The starting design was a 126-residue nanobody modelled against a largely helical surface of its target, a PRD domain-containing protein from Pasteurellaceae.

Starting design: QVQLVESGGGLVQPGGSLRLSCAASGSDIELRGNGWYRQAPGKQRELVAHISVFDGTNYADSVKGRFTISRDNAKNTVYLQMNSLKPEDTAVYYCNEFEYAFLGFGIIIPGESSSWGQGTQVTVSS

Target: MDIQSHLKMLQVRKLIDEQIVEIVFNAQDHLAQHWHVDVNTMQVQTLLVHLANALGRIKRQHCASPLHKDFQIKIQSAVCFPVVSAMHQDILDLIPFPIPDNEQTYFLANYYSLLLDQPDILKKCN

Computed backbone of the complex, before any changes:
């Protein structure tokens, strides 16, 4: 199954709406065009599905528990954290509603994992 | 409301096999990640295995090569095949749904309405 088919199933089940689908594809395009991310990896596709689900949850007025503190500290202490934070802010700017801090801890973890999987991005920024 | 019902546990000798089933209602397992967890007496609940929406699987080191997670979307059911069972596998086994933040370690975001079922007891004794 690809991400387009999965997002369509989420839409049919009314877990996400068309606005969220557009945000997710805009995020994919931004990662590819600005950050030169290979967006076809399973890791990036999983990141995008998580973004869709999180935005759907937030629109339903629900919020996940935060990422475990030990992982948050590990991410914040990483040399790559300035790049993680910059990617995060870029994607937040595409979202026209507020995102709870708890949900943002998982967004940051996904960008951290992305940079570990595709370290050439760090070479450009460092 | 999402309900997940575990079954297939029992008493088995070391080296034996069991297949656990997790029947879902009120949720479509195709749309979310699913995982098996276990809790031994006096211990914290731990993730044993999980399967992503893209059919990617991950296992705890203690069960790799012995346990296999799978799902049947038509039956809305997740399975855990447990082979070469050991006394340390003795626990109550639970299933639950989740959304990934992907660190390559199977980090789990609980679903917004998730709750734990009764579980199914697995006892491995000589």

Numbering is sequential along each chain, not by antibody convention, and all mutations were in the binder. In CDR1, D28 formed a salt bridge with target R13, while E30 and L31 lay against target M9. In CDR2, V53 met target H6, and F54 covered target M1, Q45 and V49. CDR3 stretched from target R57, paired with E99, to target F71, beneath I107. All structures and binding effects were computed, not measured, and may be mistaken.

## Round 1: R32Y, E112P

R32 had no stable contact, whereas E112 touched target R57 and paired with target R60. The prediction for R32Y with E112P was better binding, making this the current lead. Neither new residue held a contact, but Y100 gained a hydrogen bond to target Q43 and F105 reached target K74, suggesting an indirect effect on CDR3.

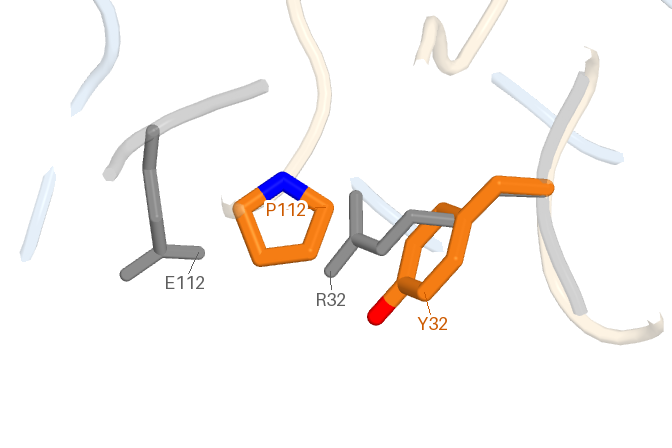
R32Y and E112P, with the old binder laid onto the new pose, old side chains gray and new ones orange; target residues, blue in close-ups, are too distant to appear. Only one of the repeated predictions is pictured each time, with dashes for its possible hydrogen bonds; the description keeps to bonds found in a majority of the models.

## Round 2: G104P

G104 had no lasting partner. G104P produced tighter predicted binding and was kept. The proline made no steady contact either, although F102 now met target Q43 and E30 met target M1. It may have stiffened the loop in a useful shape.

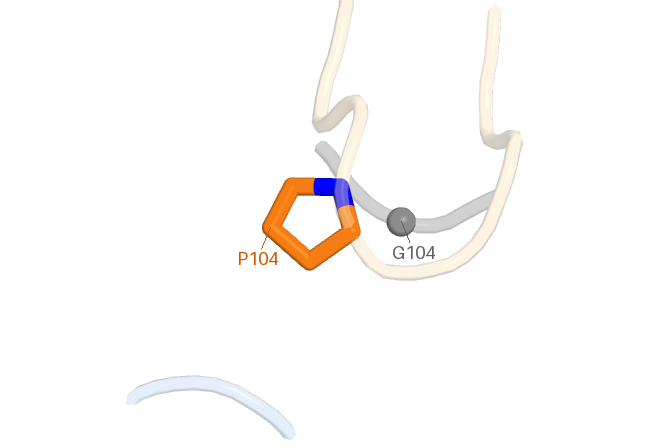
G104P, with no target residue near enough to draw.

## Round 3: L31A, V53A

L31 lay against target M9, R13 and L15, and V53 against target H6 and V49. Predicted affinity after L31A and V53A stood far below that of the current lead. No reliable pose emerged. Alanine probably left these hydrophobic surfaces uncovered, though neither mutation was tested alone.

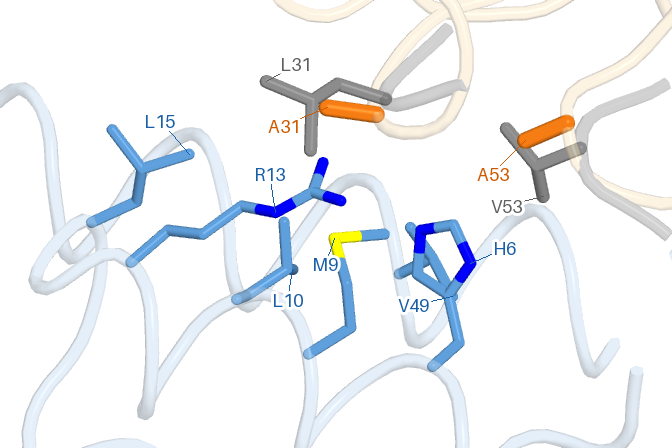
L31A and V53A with target H6, M9, R13, L15 and V49.

## Round 4: P110L

P110 grazed target Y106. By the prediction, P110L probably impaired binding, and it was dropped. Leucine found no steady partner, Y100 lost target T46 and L47, and I109 lost target H50. In this pose, proline may have positioned the surrounding loop.

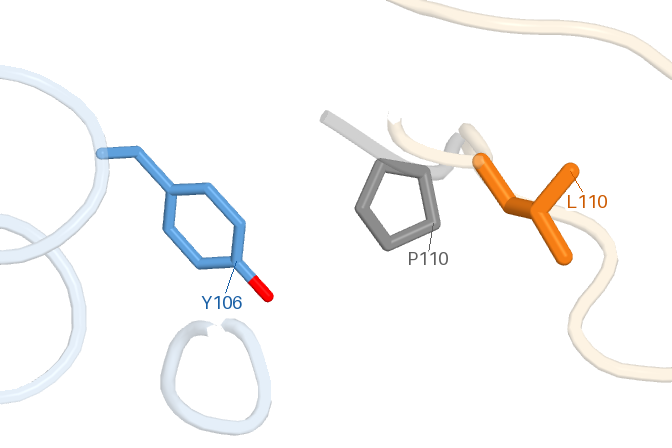
P110L beside target Y106.

## Round 5: F102L, F105D, S114E

F102 touched target Q43 and S113, F105 brushed target K74, and S114 had no partner. With F102L, F105D and S114E, modelled binding held about level, and the current lead stayed. L102 made a backbone hydrogen bond to target S113, and D105 a salt bridge with target K74. Lost packing on target M1 and L47 may have offset these.

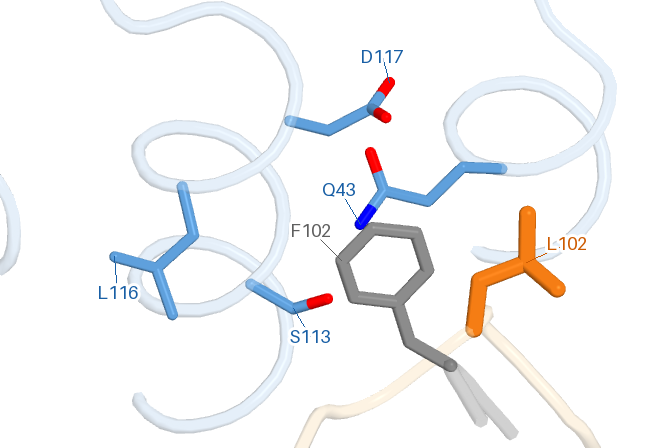
F102L with target Q43, S113, L116 and D117.

## Round 6: F105D

F105, marginally touching target K74, was next mutated alone. F105D appeared inconsequential for predicted binding and was not adopted here. The aspartate hydrogen-bonded to target S113 and rested on target L116, so new contacts did not necessarily bring a net gain.

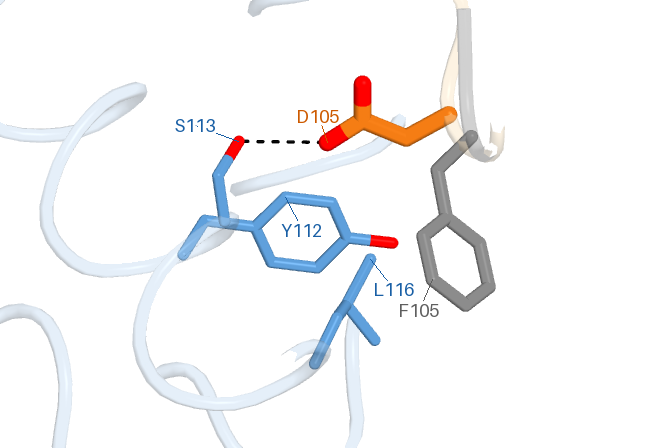
F105D with target Y112, S113 and L116.

## Round 7: D28Y, E30G

D28 and E30 both formed salt bridges with target R13, and E30 also touched target M1 and M9. For D28Y with E30G, the computed verdict was far worse. Y28 still lay against the arginine, while G30 only skimmed target H6 and M9. Removing both negative charges beside a positive one was the likely cost.

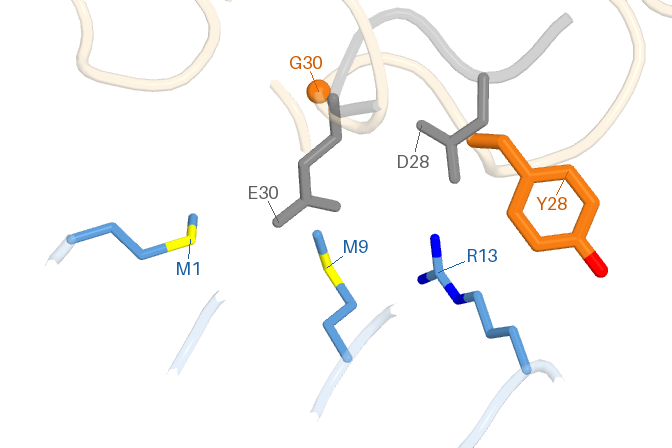
D28Y and E30G with target M1, M9 and R13.

## Round 8: G56A, F105P, P110M

G56, F105 and P110 lightly touched target M42, K74 and Y106, respectively. Together, G56A, F105P and P110M produced weaker predicted binding. A56 settled against target M42, P105 had no partner, and M110 grazed target Y106. Y100 lost target T46 and L47 as in round 4, hinting at a similar loop disturbance.

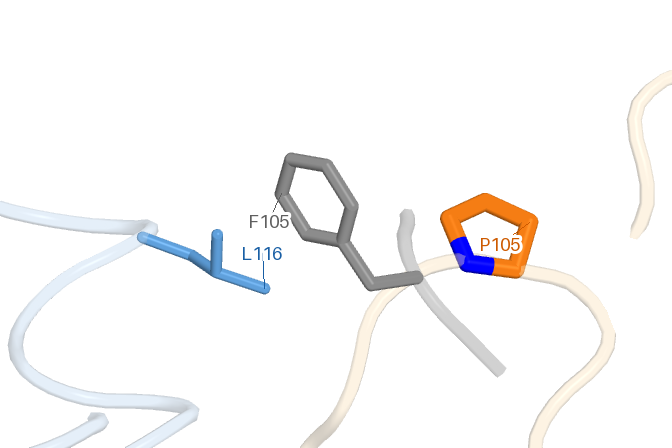
F105P beside target L116.

## Round 9: P110K

P110, at the edge of target Y106, was changed to lysine. Modelled affinity after P110K stood below that of the current lead. Lysine held no contact, although Y100 gained target H50. The contacts did not explain the decline.

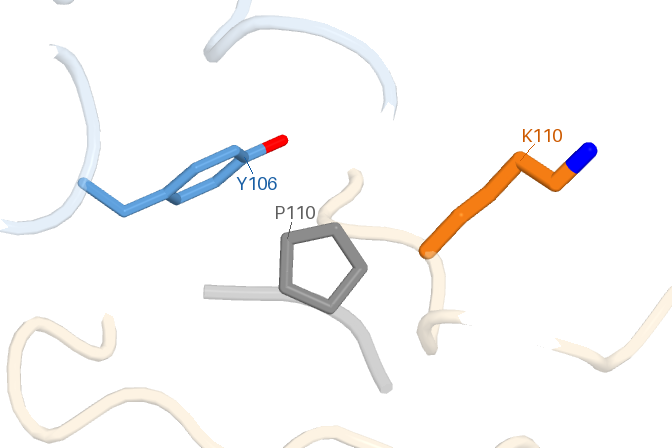
P110K beside target Y106.

## Round 10: F102H, I107W

F102 met target Q43 and S113, and I107 met target F71. F102H with I107W probably made no difference to computed binding, and neither was kept. H102 retained only target Q43, while W107 spread across target F71, I75, A109 and Y112. Its broader packing may have been balanced by losses elsewhere.

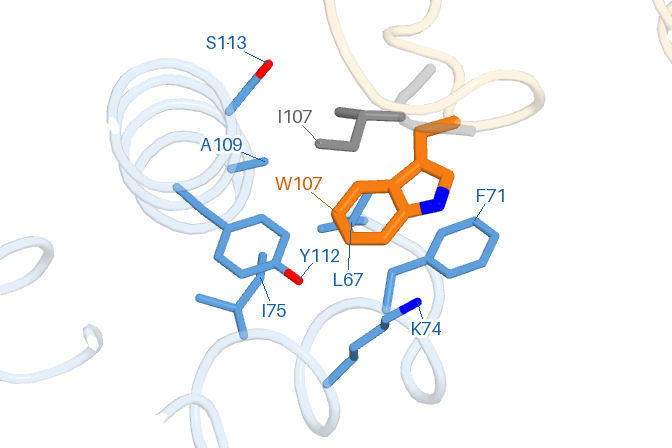
I107W with target F71, I75, A109 and Y112.

## Round 11: V53L, E99R, F105Y

V53 touched target H6 and V49, E99 met target H50 and N53 and paired with target R57, and F105 brushed target K74. Under V53L, E99R and F105Y, predicted binding worsened greatly. The complex could not be placed reliably. Repulsion between R99 and target R57 was a plausible cause, as was crowding by L53.

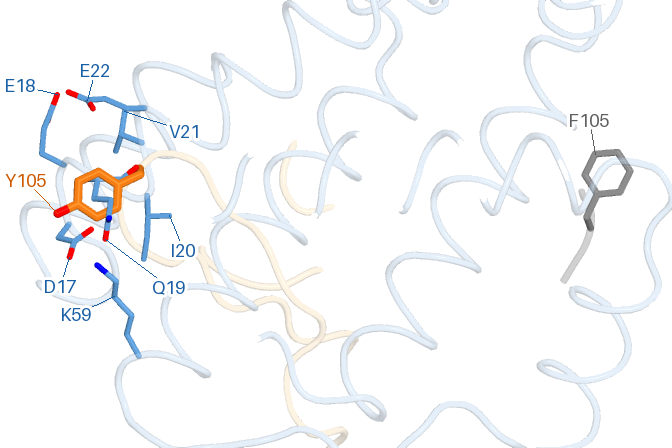
F105Y, with the variant laid onto the earlier pose, showing target D17 to E22 and K59.

## Round 12: Y32L, E99T

Y32 grazed target N53, which E99 contacted alongside target H50 and R57. Y32L with E99T appeared highly detrimental to predicted binding. Again there was no dependable pose. Threonine could not supply the salt bridge, a likely cost, though Y32L may have contributed.

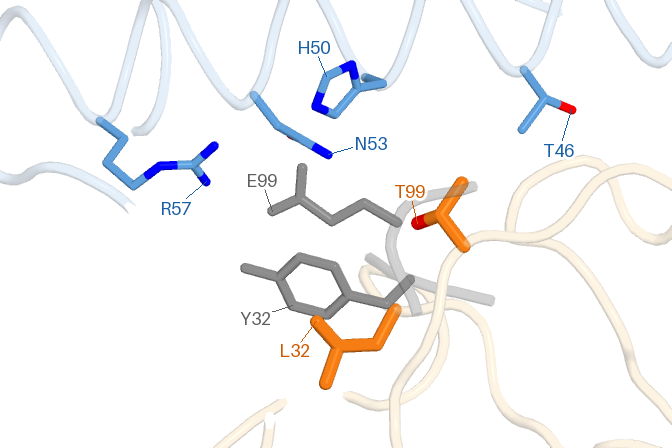
Y32L and E99T laid onto the earlier pose, with target T46, H50, N53 and R57.

## Round 13: F54A, I109L

F54 sat among target M1, D2, I3, Q45 and V49, and I109 touched target H50 and Y106. The prediction for F54A with I109L was far worse binding. No trustworthy pose remained. Losing the broadly packed ring seemed the likelier cause, but the effects were not separated.

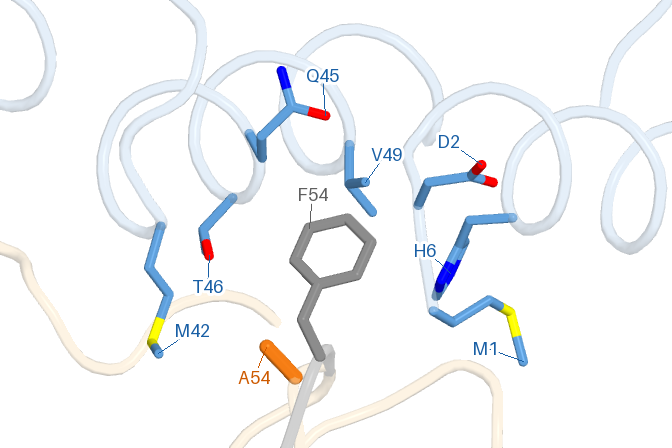
F54A with target M1, D2, M42, Q45 and V49.

## Round 14: F98G, A101I, S113D

Binder residues F98, A101 and S113 all lacked stable target contacts. F98G, A101I and S113D produced much tighter predicted binding, and all entered the current lead. The pose shifted: I101 packed against target A109 and N110, D113 hydrogen-bonded to target H62, and G98 remained without a partner. E99 gained a hydrogen bond to target N53 and L103 met target Y112 and S113, while Y100 lost packing. CDR3 had apparently found a better seat, though no single mutation could be credited.

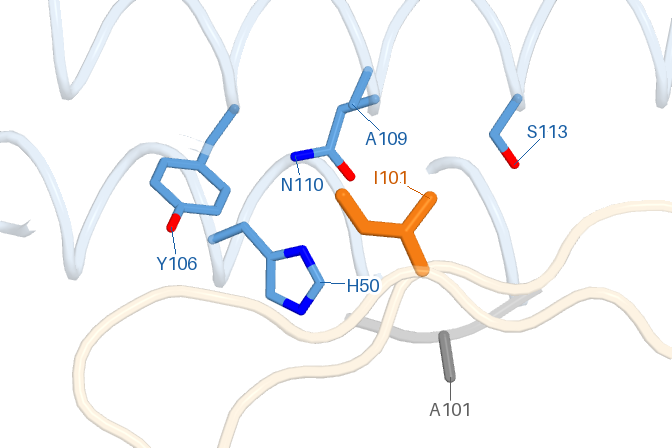
A101I with target H50, Y106, A109, N110 and S113.

## Round 15: F54Q, E99Y, F102L

F54 now covered target D2, I3, M42, Q45 and V49, E99 engaged target H50, N53 and R57, and the F102 backbone bonded to target S113. Expected affinity after F54Q, E99Y and F102L stood far below that of the current lead. Q54 made only glancing contacts, Y99 hydrogen-bonded to target N110 but lacked the salt bridge, and L102 kept the backbone bond. The lost ring and charge were the probable causes.

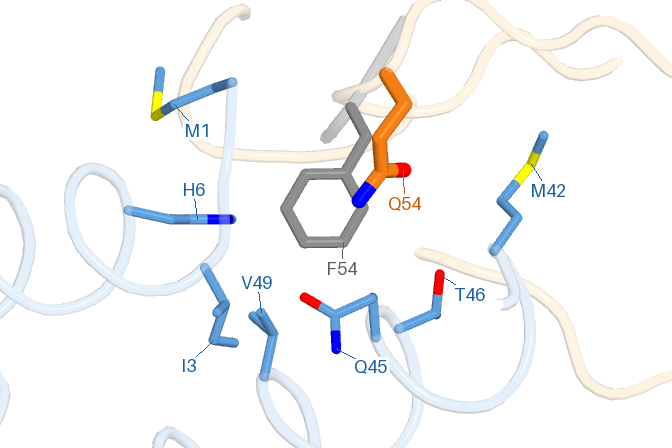
F54Q with target M1, M42, Q45, T46 and V49.

## Round 16: E30L, F54Y, P104L

E30 engaged target M9 and R13, F54 occupied the patch around target V49, and P104 rested on target L116. According to the prediction, E30L, F54Y and P104L probably impaired binding severely. L30 and Y54 made only faint contacts, although L104 added target D117. The missing salt bridge, a poorly accommodated hydroxyl, or both could have been responsible.

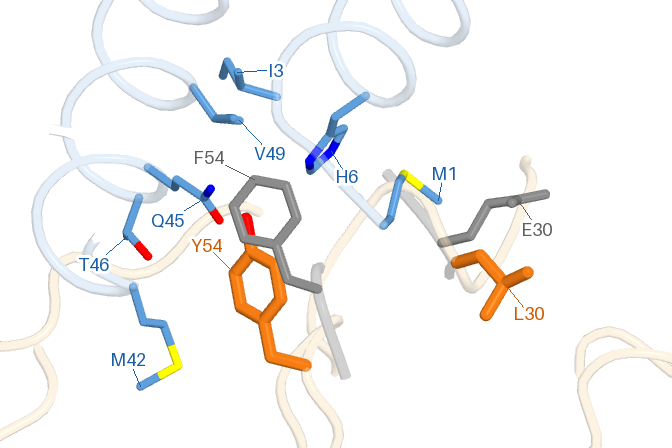
E30L and F54Y with target M1, H6, Q45 and V49.

## Round 17: D28T, Y100F, I101T

D28 paired with target R13, Y100 brushed target T46 and H50, and I101 lay on target A109 and N110. Following D28T, Y100F and I101T, computed binding worsened sharply. T28 still touched target R13, but the salt bridges from positions 28 and 30 both vanished. F100 grazed target T46, and T101 hydrogen-bonded to target N110. That bond presumably could not repay the lost charge pairing and hydrophobic bulk.

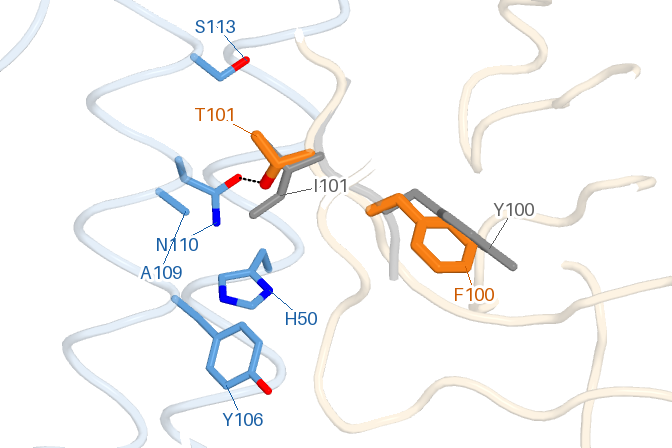
Y100F and I101T with target H50, Y106, A109, N110 and S113.

## Round 18: F105D, P110L

In the shifted pose, F105 had no steady partner and P110 lay against target F71. F105D with P110L appeared beneficial to predicted binding, and both were kept. D105 formed a salt bridge with target K74, L110 skimmed target Y106, I107 regained target F71, and P112 reached target R57. Separately, on an earlier lead, F105D had been neutral and P110L harmful, so their value probably depended on the new pose or on each other.

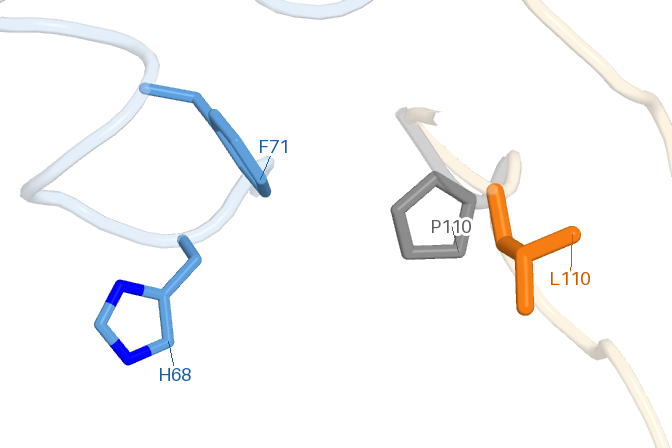
P110L with target H68 and F71.

## The final design and the target's preferences

The round 18 design was the best overall, with a confidently modelled interface and far better predicted binding than the start. It carried R32Y, F98G, A101I, G104P, F105D, P110L, E112P and S113D.

Final design: QVQLVESGGGLVQPGGSLRLSCAASGSDIELYGNGWYRQAPGKQRELVAHISVFDGTNYADSVKGRFTISRDNAKNTVYLQMNSLKPEDTAVYYCNEGEYIFLPDGIIILGPDSSWGQGTQVTVSS

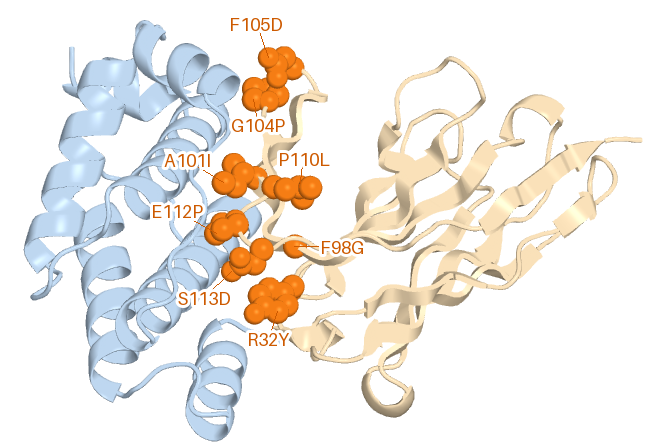
The final complex, with the target pale blue, the binder pale orange and side chains differing from the start as orange spheres.

The predictions favored acidic side chains facing the target's arginines: D28 and E30 at target R13, and E99 at target R57. They also favored aliphatic L31 and V53 over target M9, H6 and V49, and phenylalanine at position 54 against target I3, M42 and V49. Every variant that removed one of those acids or replaced one of those hydrophobic residues fared far worse, so such changes are best avoided, although all were tested in combinations.

In CDR3, the preferred arrangement placed hydrophobic I101 on target A109 and N110, L103 on target Y112, and I107 and I109 on target F71, with D105 and D113 meeting target K74 and H62. Proline was favored at position 104, probably for loop shape. Positions 102 and 107 seemed more tolerant, whereas the preferred residues at 105 and 110 depended on context and should not be chosen apart from the surrounding loop.